# Mutating a minibinder against an ArnR1-like protein

The target is an ArnR1-like winged helix-turn-helix domain-containing protein from Thermoprotei, possibly just one domain of it.

Target sequence: MDKRSNSISIDLNVIFRILDVISDQQPHIVNEITAKAGLSKATAVKYIPLLELLGLVEIRGRKPKRVLITEKGLRIYTEMLKLYGLLGIQVP

Starting binder sequence: SRIPKILKKYLKSVDGETAETLGILAALLLNQLENGGNNDDDDDDDDDDDDDDDDDFKAAYKEQFEQLKEQAERILREL

Backbone model:
């Protein structure tokens, strides 16, 4: 089977922006995250479940859902900062 | 470009629980930098529905997550 895959439709900068908002290790509701990270609601709905699958966030409750960075998430956030620095990329 | 070399060296230095995730993220970054990337943040699509049901949502992302991991592995092997 031809597996000539296109680019993955996931923007790393969006991931970083979400982790940056929740890096204070406090629970955040989704509307707060979108406002602080400069994201649409549609983008947050796309990315937050992915972050949970990656083990970077924990989601508590419903209406409103509260998002909390995990210990792994905080370590990944720190490593992303290092990686951006190594590559000379401005953080978003 | 030194970016693929820097990423490869960096990824060899990371171990443990975070290594797989960092590999995925590094592959996404490399793909964005080499292929023009994608601009998810520019789509402004506001619906009235505030919360989605979690079960259907997670099942769909589980499949996408496995595909994401496979693509990331292919990208990193080609470094």
């Amino acid at each position: 089977m031809d597996k000539r895959s296109n680019s993955i439709s996931i923007d790393l900068n969006v991931i970083f922006r979400i982790l940056d908002v929740i890096s204070d290790q406090q629970p955040h509701i989704v509307n707060e995250i979108t406002a602080k990270a400069g994201l649409s609601k549609a983008t947050a709905v796309k990315y937050i479940p992915l972050l949970e699958l990656l083990g970077l966030v924990e989601i508590r409750g419903r209406k409103p859902k509260r998002v909390l960075i995990t210990e792994k998430g905080l370590r990944i956030y720190t490593e992303m900062l290092k990686l951006y620095g190594l590559l000379g990329i401005q953080v978003p | 470009s030194r970016i693929p070399k820097i990423l490869k060296k960096y990824l060899k230095s990371v171990d443990g629980e975070t290594a797989e995730t960092l590999g995925i993220l590094a592959a996404l970054l490399l793909n964005q930098l080499e292929n023009g990337g994608n601009n998810d943040d520019d789509d402004d699509d506001d619906d009235d529905d505030d919360d989605d049901d979690d079960d259907d949502f997670k099942a769909a992302y589980k499949e996408q997550f496995e595909q994401l991991k496979e693509q990331a592995e292919r990208i990193l092997r080609e470094l």

All structures and binding outcomes described here are computed, not measured.

## 1. Aspartate 40 to glutamine

What happens when the binder's loop residue aspartate 40 becomes glutamine?

Result: Predicted affinity is about the same, so the starting design remains the parent sequence. Asp40 forms a salt bridge with target Lys46, hydrogen bonds to Thr43 and Tyr47, and rests against Asp11, whereas Gln40 only grazes target Ser9. Binder Asp41 also loses its salt bridge to target Arg17, suggesting that these loop contacts contribute little overall.

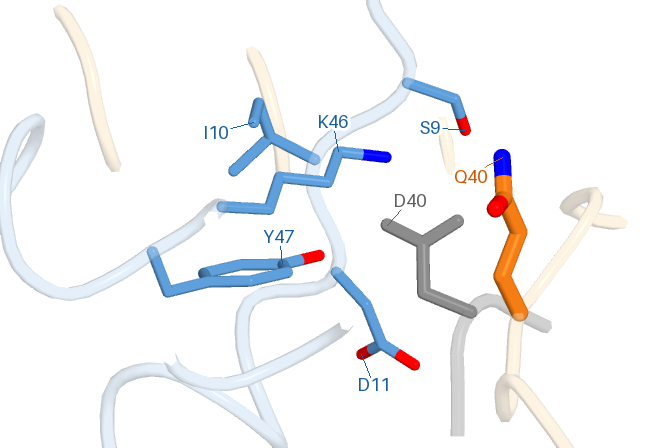
Aspartate 40 (gray) to glutamine (orange), with target Ser9, Asp11, Lys46 and Tyr47 among the residues in blue. Throughout, dashed lines are the polar contacts of just the one model drawn; the text goes by what most predictions agree on, which may be fewer bonds.

## 2. Aspartate 49 to asparagine

How does the binder respond to changing aspartate 49 to asparagine in the same loop?

Result: Predicted affinity holds steady, and the mutation is not kept. A backbone hydrogen bond to target Lys41 fades to a glancing contact, so neither that bond nor the negative charge appears essential.

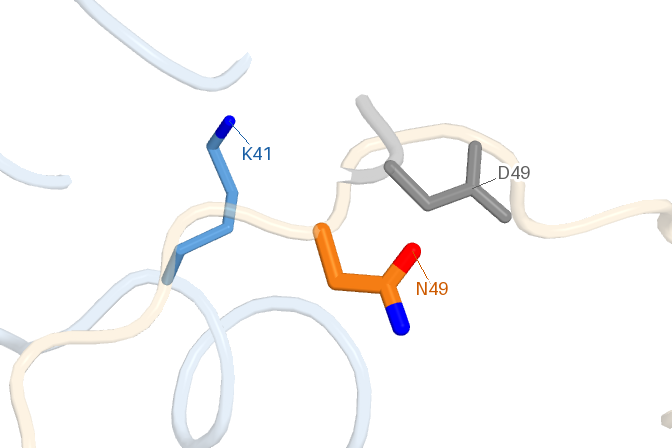
Aspartate 49 to asparagine, beside target Lys41.

## 3. Leucine 22 to arginine, leucine 33 to valine, glutamine 71 to asparagine

What do these mutations in the binder's second and third helices do together?

Result: Predicted affinity decreases sharply, and the mutant is dropped. In the parent sequence, Leu22 lies against target Ile76 and Glu79, Leu33 against target Ile89, and Gln71 against target Ile8. The mutant cannot be placed reliably on the target. Burying a charged arginine is a plausible cause, but the mutations are not tested separately.

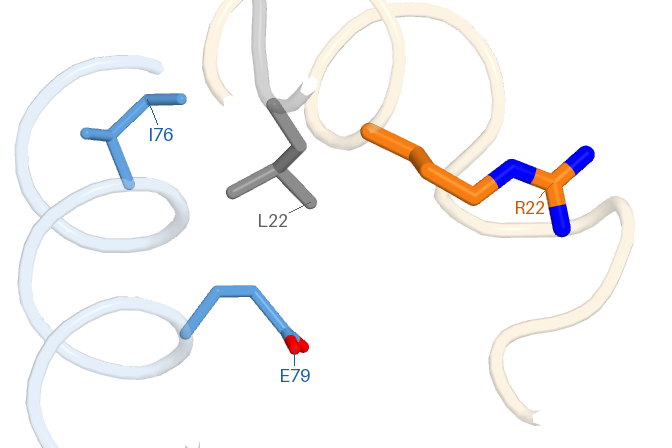
Leucine 22 to arginine, with target Ile76 and Glu79.

## 4. Leucine 25 to glutamine, leucine 28 to alanine, leucine 29 to arginine

What follows from replacing these leucines along the binder's second helix?

Result: There is a large decrease in predicted affinity, so the leucines stay. Leu25 normally meets target Leu12 and Met80, Leu28 meets target Ile10, and Leu29 nestles among target Leu12, Leu83, Leu87 and Ile89. No dependable bound arrangement emerges for the mutant. Polar, shortened and charged replacements probably match this hydrophobic surface poorly, though none can be singled out.

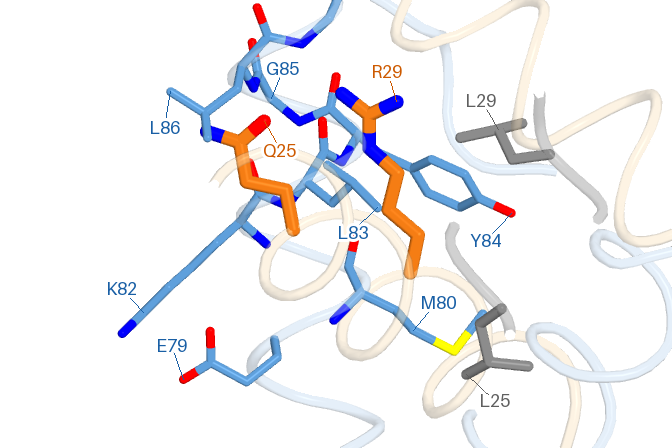
Leucine 29 to arginine and leucine 25 to glutamine, overlaid on the parent's pose near target Met80, Leu83, Tyr84 and Leu87.

## 5. Glutamate 17 to aspartate

Does shortening glutamate 17 to aspartate, just before the binder's second helix, matter?

Result: Predicted affinity is essentially unchanged, and the parent sequence stands. Either acidic side chain forms a salt bridge with target Arg75, which may explain the tolerance. Elsewhere, binder Asp40 stops packing against target Asp11.

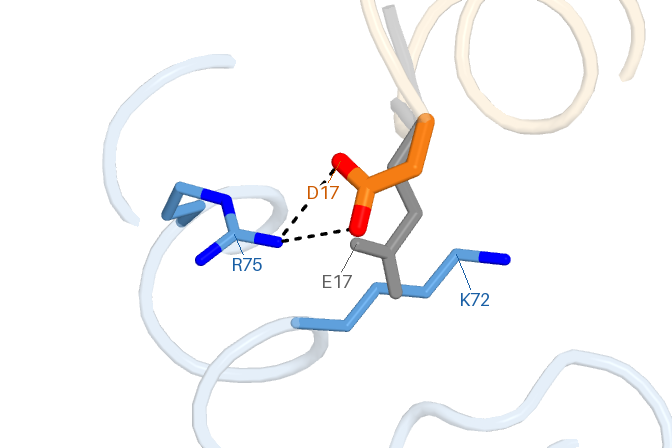
Glutamate 17 to aspartate, with target Lys72 and Arg75.

## 6. Aspartate 48 to glutamate

What is the effect of lengthening aspartate 48 to glutamate in the binder's acidic loop?

Result: The mutant roughly matches the parent sequence in predicted affinity and is not adopted. A faint contact with target Lys41 becomes a backbone hydrogen bond. Meanwhile, binder Asp54 loses its salt bridge to target Lys65, and binder Tyr61 its hydrogen bond to the backbone of target Lys46. These changes may cancel, or each may matter little.

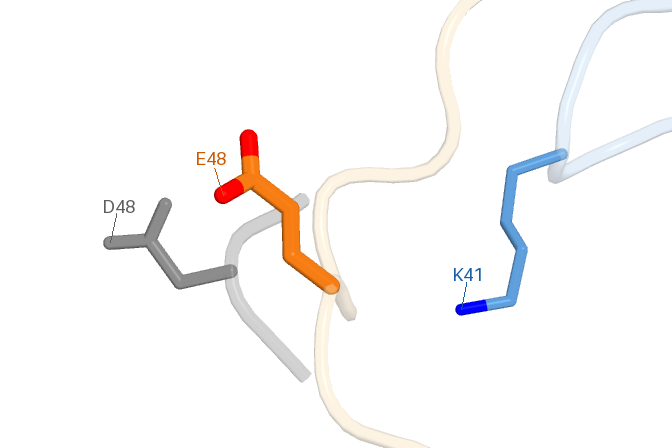
Aspartate 48 to glutamate, beside target Lys41.

## 7. Leucine 28 to phenylalanine

How does the binder fare with leucine 28 changed to phenylalanine in its second helix?

Result: Predicted affinity stays level, and Leu28 is retained. The ring rests on target Ile10 as leucine does, apparently filling the same hydrophobic role. Binder Phe65 and Leu68 pick up target Leu50 and Ile10, respectively, while binder Leu25 loses its packing against target Leu12.

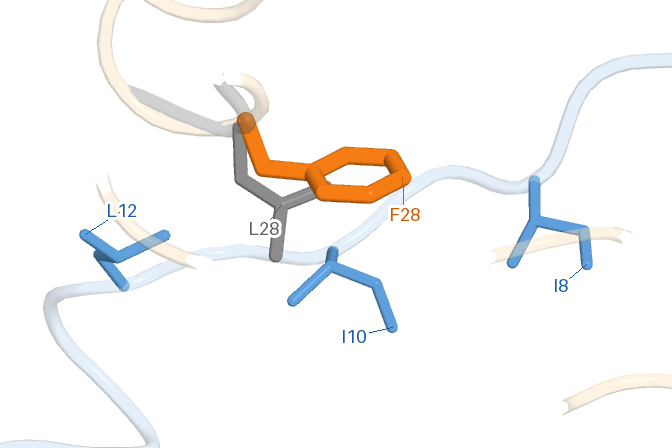
Leucine 28 to phenylalanine, with target Ile8, Ile10 and Leu12.

## 8. Aspartate 40 to glutamate

What if binder aspartate 40 becomes glutamate, a longer side chain of the same charge?

Result: No appreciable change in predicted affinity follows, and the parent sequence stays. The bonds to target Thr43, Lys46 and Tyr47 disappear, as does the bridge from binder Asp41 to target Arg17. Glu40 also sits near the like charge of target Asp11. The contacts do not explain why this carries no apparent cost.

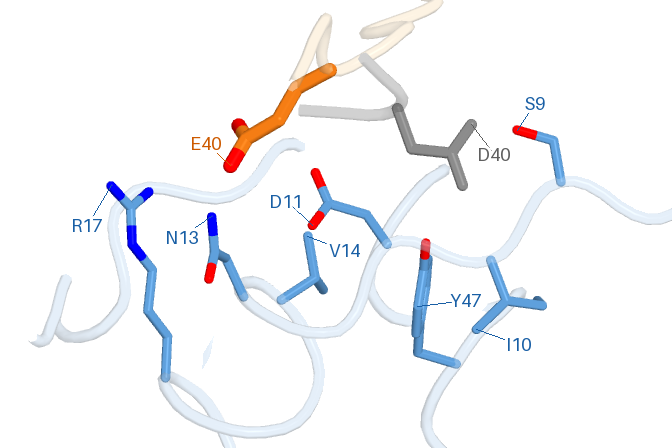
Aspartate 40 to glutamate, near target Asp11, Arg17 and Tyr47.

## 9. Leucine 68 to proline

What comes of mutating leucine 68 to proline in the binder's third helix?

Result: Predicted affinity decreases greatly, and the mutant is discarded. Leu68 only brushes target Ile8 and Leu50, yet the mutant's binding position becomes uncertain. Proline lacks the backbone amide hydrogen that a helix uses for bonding, so a distorted helix is a likelier cause than lost contact.

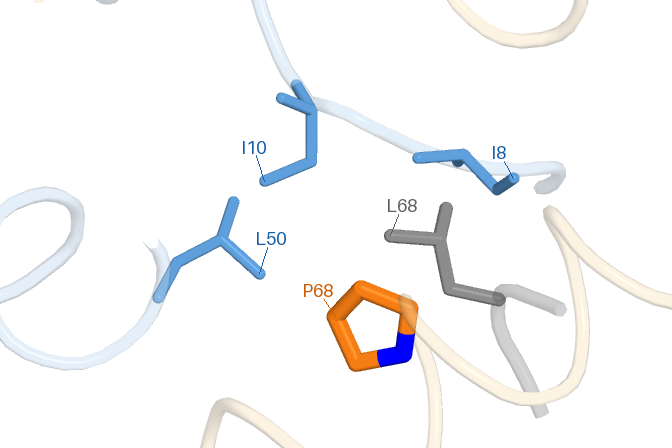
Leucine 68 to proline, with target Ile8, Ile10 and Leu50.

## 10. Glutamine 32 to arginine

What does changing glutamine 32 to arginine do in the binder's second helix?

Result: A steep decrease in predicted affinity rules this mutant out. Gln32 hydrogen bonds to the backbone of target Leu12, while arginine yields no trustworthy model of the complex. The longer, charged side chain may not fit where the neutral amide does, even with the target's acidic Asp11 nearby.

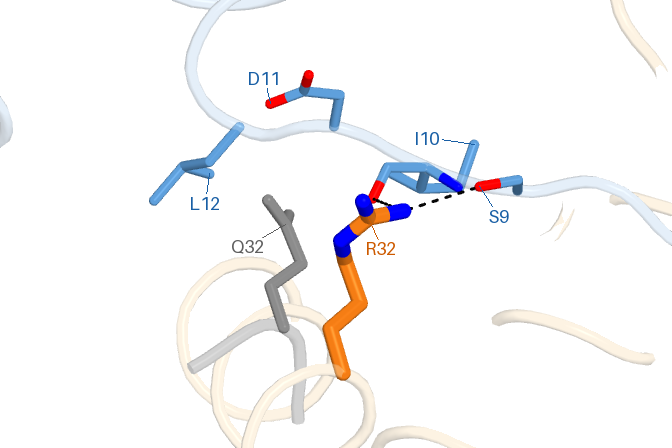
Glutamine 32 to arginine, with target Ser9, Ile10, Asp11 and Leu12.

## 11. Asparagine 38 to glutamine

Does extending the binder's loop residue asparagine 38 to glutamine make a difference?

Result: Predicted affinity hardly moves, and the mutation is left behind. Asn38 skims target Ser9, Ile10 and Asp11, and Gln38 makes no lasting contact, so there is probably little to lose. Binder Phe65 gains packing against target Leu50, while binder Asp54 loses its bridge to target Lys65.

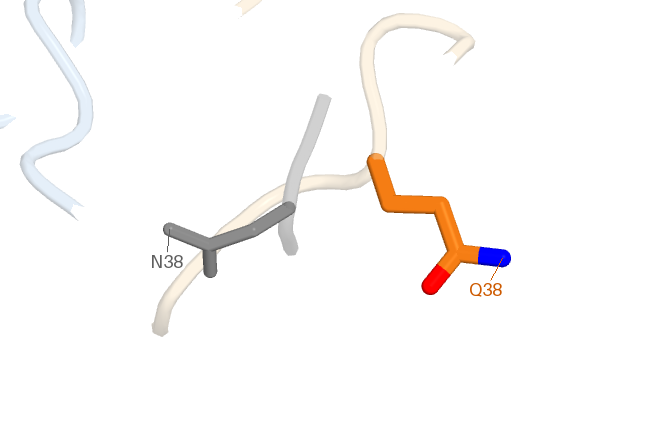
Asparagine 38 to glutamine, with the parent binder overlaid on the new pose and no target residue close enough to draw.

## 12. Tyrosine 61 to glutamine

What happens when tyrosine 61 becomes glutamine in the binder's third helix?

Result: Predicted affinity increases, and this mutant becomes the parent sequence. Tyr61 lies against target Lys46, Pro49 and Leu50 and hydrogen bonds to the Lys46 backbone. Gln61 keeps only the Pro49 contact, but binder Phe65 now reaches target Leu50, and binder Leu68 reaches target Ile10. The smaller residue may let the helix settle better. However, the same new contacts appear in mutant 7 without benefit, so they are not a full explanation.

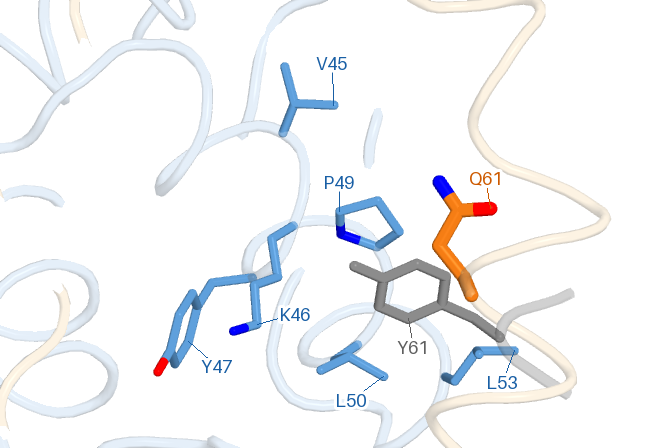
Tyrosine 61 to glutamine, near target Lys46, Pro49 and Leu50.

## 13. Leucine 7 to phenylalanine

How does changing leucine 7 to phenylalanine in the first helix affect the new parent sequence?

Result: Predicted affinity decreases by a wide margin, so Leu7 stays. Leucine contacts target Leu83, whereas the ring lies on target Leu87. Binder Ile3 loses its own contact with Leu87, and binder Leu25 loses target Met80. Binder Thr21 gains packing against target Lys72, and binder Asp54 a salt bridge to target Arg62, but the bulky ring seems to disturb more valuable hydrophobic packing.

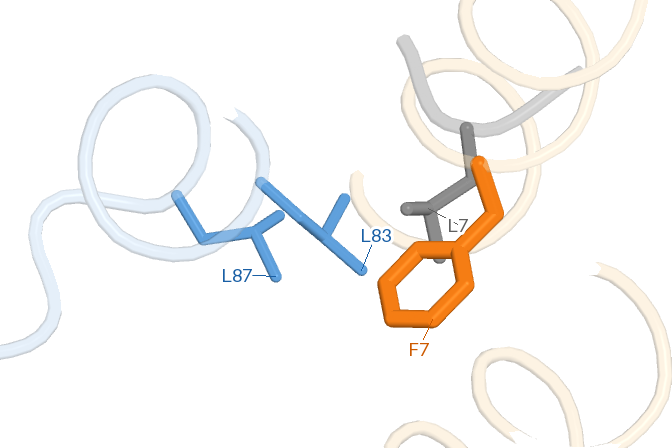
Leucine 7 to phenylalanine, with target Leu83 and Leu87.

## 14. Phenylalanine 57 to tyrosine

What does the added hydroxyl of phenylalanine 57 to tyrosine do in the binder's third helix?

Result: Predicted affinity remains similar, and the parent sequence is kept. Phe57 covers target Val45, Pro49 and Ile59, while Tyr57 retains only Val45. An aromatic ring against this patch may be enough.

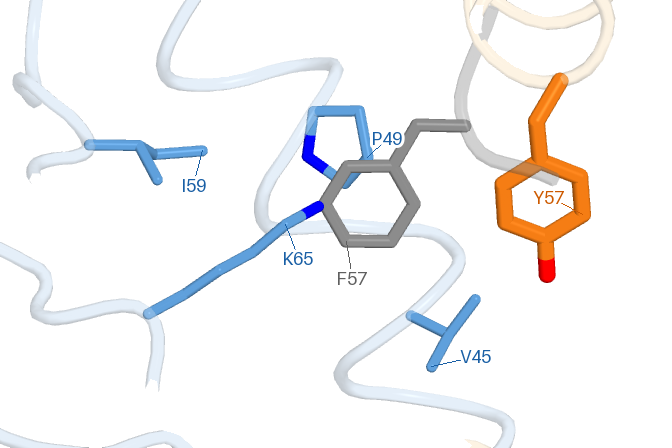
Phenylalanine 57 to tyrosine, with target Val45, Pro49, Ile59 and Lys65.

## 15. Leucine 68 to phenylalanine

Further along that helix, what follows from mutating leucine 68 to phenylalanine?

Result: Predicted affinity decreases, and the mutation is rejected. In the current parent sequence, Leu68 sits against target Ile10. Phe68 gives up that contact and only grazes target Leu50, suggesting that a flat ring fits this space less well than branched leucine.

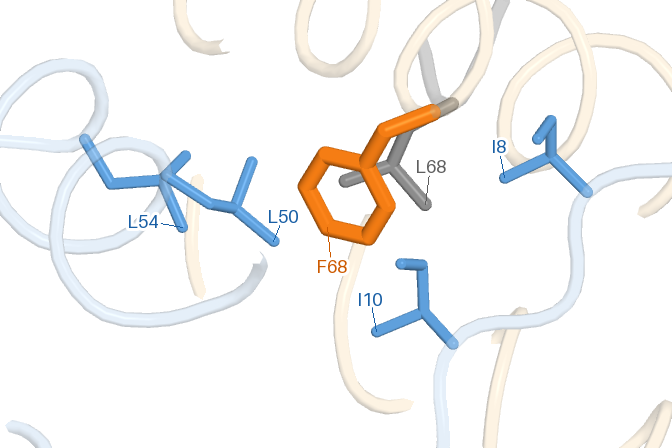
Leucine 68 to phenylalanine, with target Ile8, Ile10, Leu50 and Leu54.

## 16. Asparagine 38 to proline

What is the effect of changing asparagine 38 to proline in the binder's loop?

Result: An increase in predicted affinity makes this the parent sequence, which also carries Gln61. Asn38 now has only a faint contact with target Asp11, whereas Pro38 fits against target Ser9, Ile10 and Asp11. Its ring may supply packing surface and stiffen the loop in a way that flexible glutamine cannot.

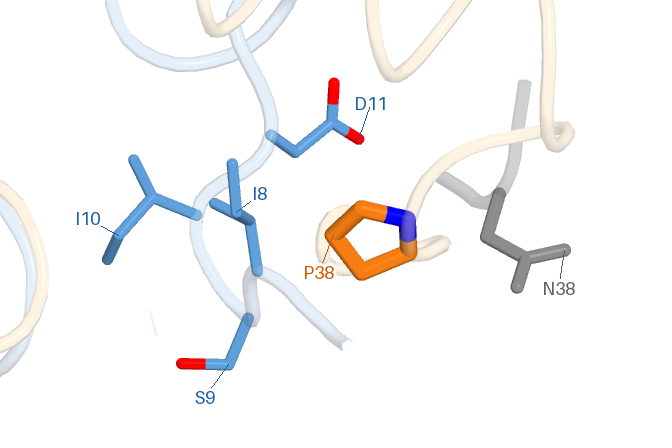
Asparagine 38 to proline, with target Ile8, Ser9, Ile10 and Asp11.

## 17. Threonine 18 to isoleucine, aspartate 42 to glutamate, alanine 60 to glutamate

How do these mutations, in the binder's second helix, loop and third helix, act together?

Result: Predicted affinity is much as before, and none is carried forward. Ile18 rests on target Arg75 and Ile76 just as threonine does. Glu42 loses a marginal contact with target Ser40, and position 60 has no stable contact either way. New links from binder Tyr10, Asp15 and Thr21 to target Glu79, Arg75 and Lys72, respectively, bring no evident net gain.

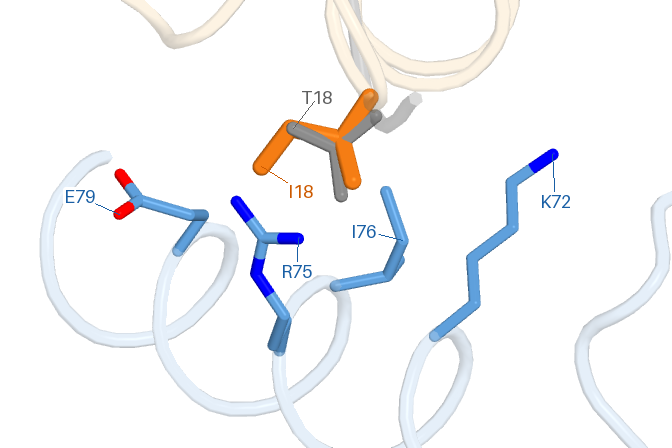
Threonine 18 to isoleucine, with target Lys72, Arg75, Ile76 and Glu79.

## 18. Aspartate 40 to glutamine, phenylalanine 57 to tyrosine, glutamine 67 to isoleucine

What happens when these mutations in the binder's loop and third helix are combined?

Result: Predicted affinity increases, and all three are kept. Gln40 still lies against target Asp11 but gives up aspartate's bonds to target Asp11, Thr43, Lys46 and Tyr47. Tyr57 preserves the contacts with target Val45 and Pro49, and position 67 has no persistent target contact before or after. Elsewhere, binder Leu29 gains packing against target Tyr84 and binder Gln32 a hydrogen bond to target Asp11, while binder Asp41 loses its bridge to target Arg17.

The first two mutations are each neutral in earlier parent sequences, and the third is never tested alone, so none can take the credit.

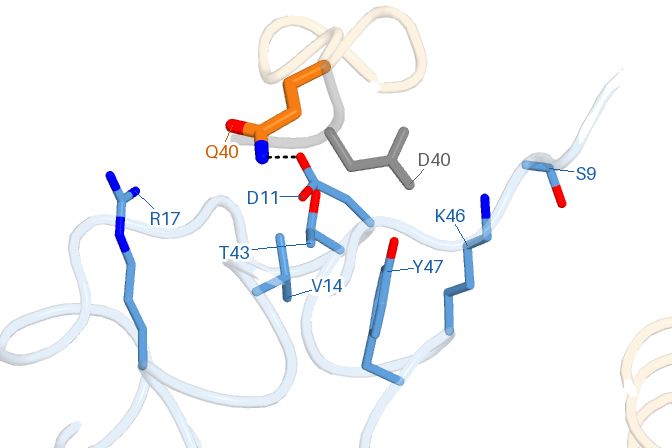
Aspartate 40 to glutamine, near target Asp11, Arg17, Thr43, Lys46 and Tyr47.

## What the predictions favor

Mutant 18 is the best design overall, with a confidently modelled interface and far higher predicted affinity than the start. It carries Pro38, Gln40, Tyr57, Gln61 and Ile67.

Final binder sequence: SRIPKILKKYLKSVDGETAETLGILAALLLNQLENGGPNQDDDDDDDDDDDDDDDDYKAAQKEQFEILKEQAERILREL

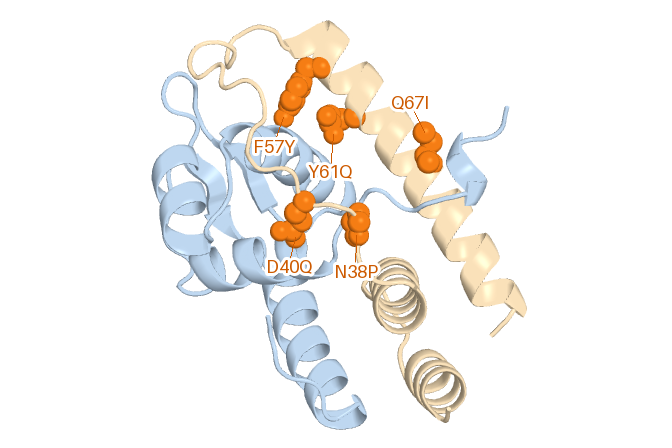
The final complex, with the target in pale blue, the binder in pale orange and side chains that differ from the start as orange spheres.

The predictions favor a hydrophobic helical face. Binder Ile3, Ile6 and Leu7 cover target Leu83 and Leu87, while binder Leu22, Leu25, Leu28 and Leu29 extend the packing across target Ile10, Leu12, Ile76, Met80 and Tyr84. Beside them, position 32 favors glutamine, whose neutral amide bonds to the target's backbone.

On the binder's third helix, the preference is for an aromatic ring at 57 against target Val45, glutamine over tyrosine at 61 against target Pro49, and leucine at 68 against target Ile10. Binder Phe65 covers target Leu50, Leu53 and Leu54, though it is never mutated. In the loop, proline is favored at 38, while the individual polar contacts of the acidic stretch seem to matter little.

The predictions argue against arginine at binder position 32, proline within the helix at 68, and sets of mutations that bring charge into the leucine face. Extra bulk depends on the site: phenylalanine is tolerated at 28 but disfavored at 7 and 68.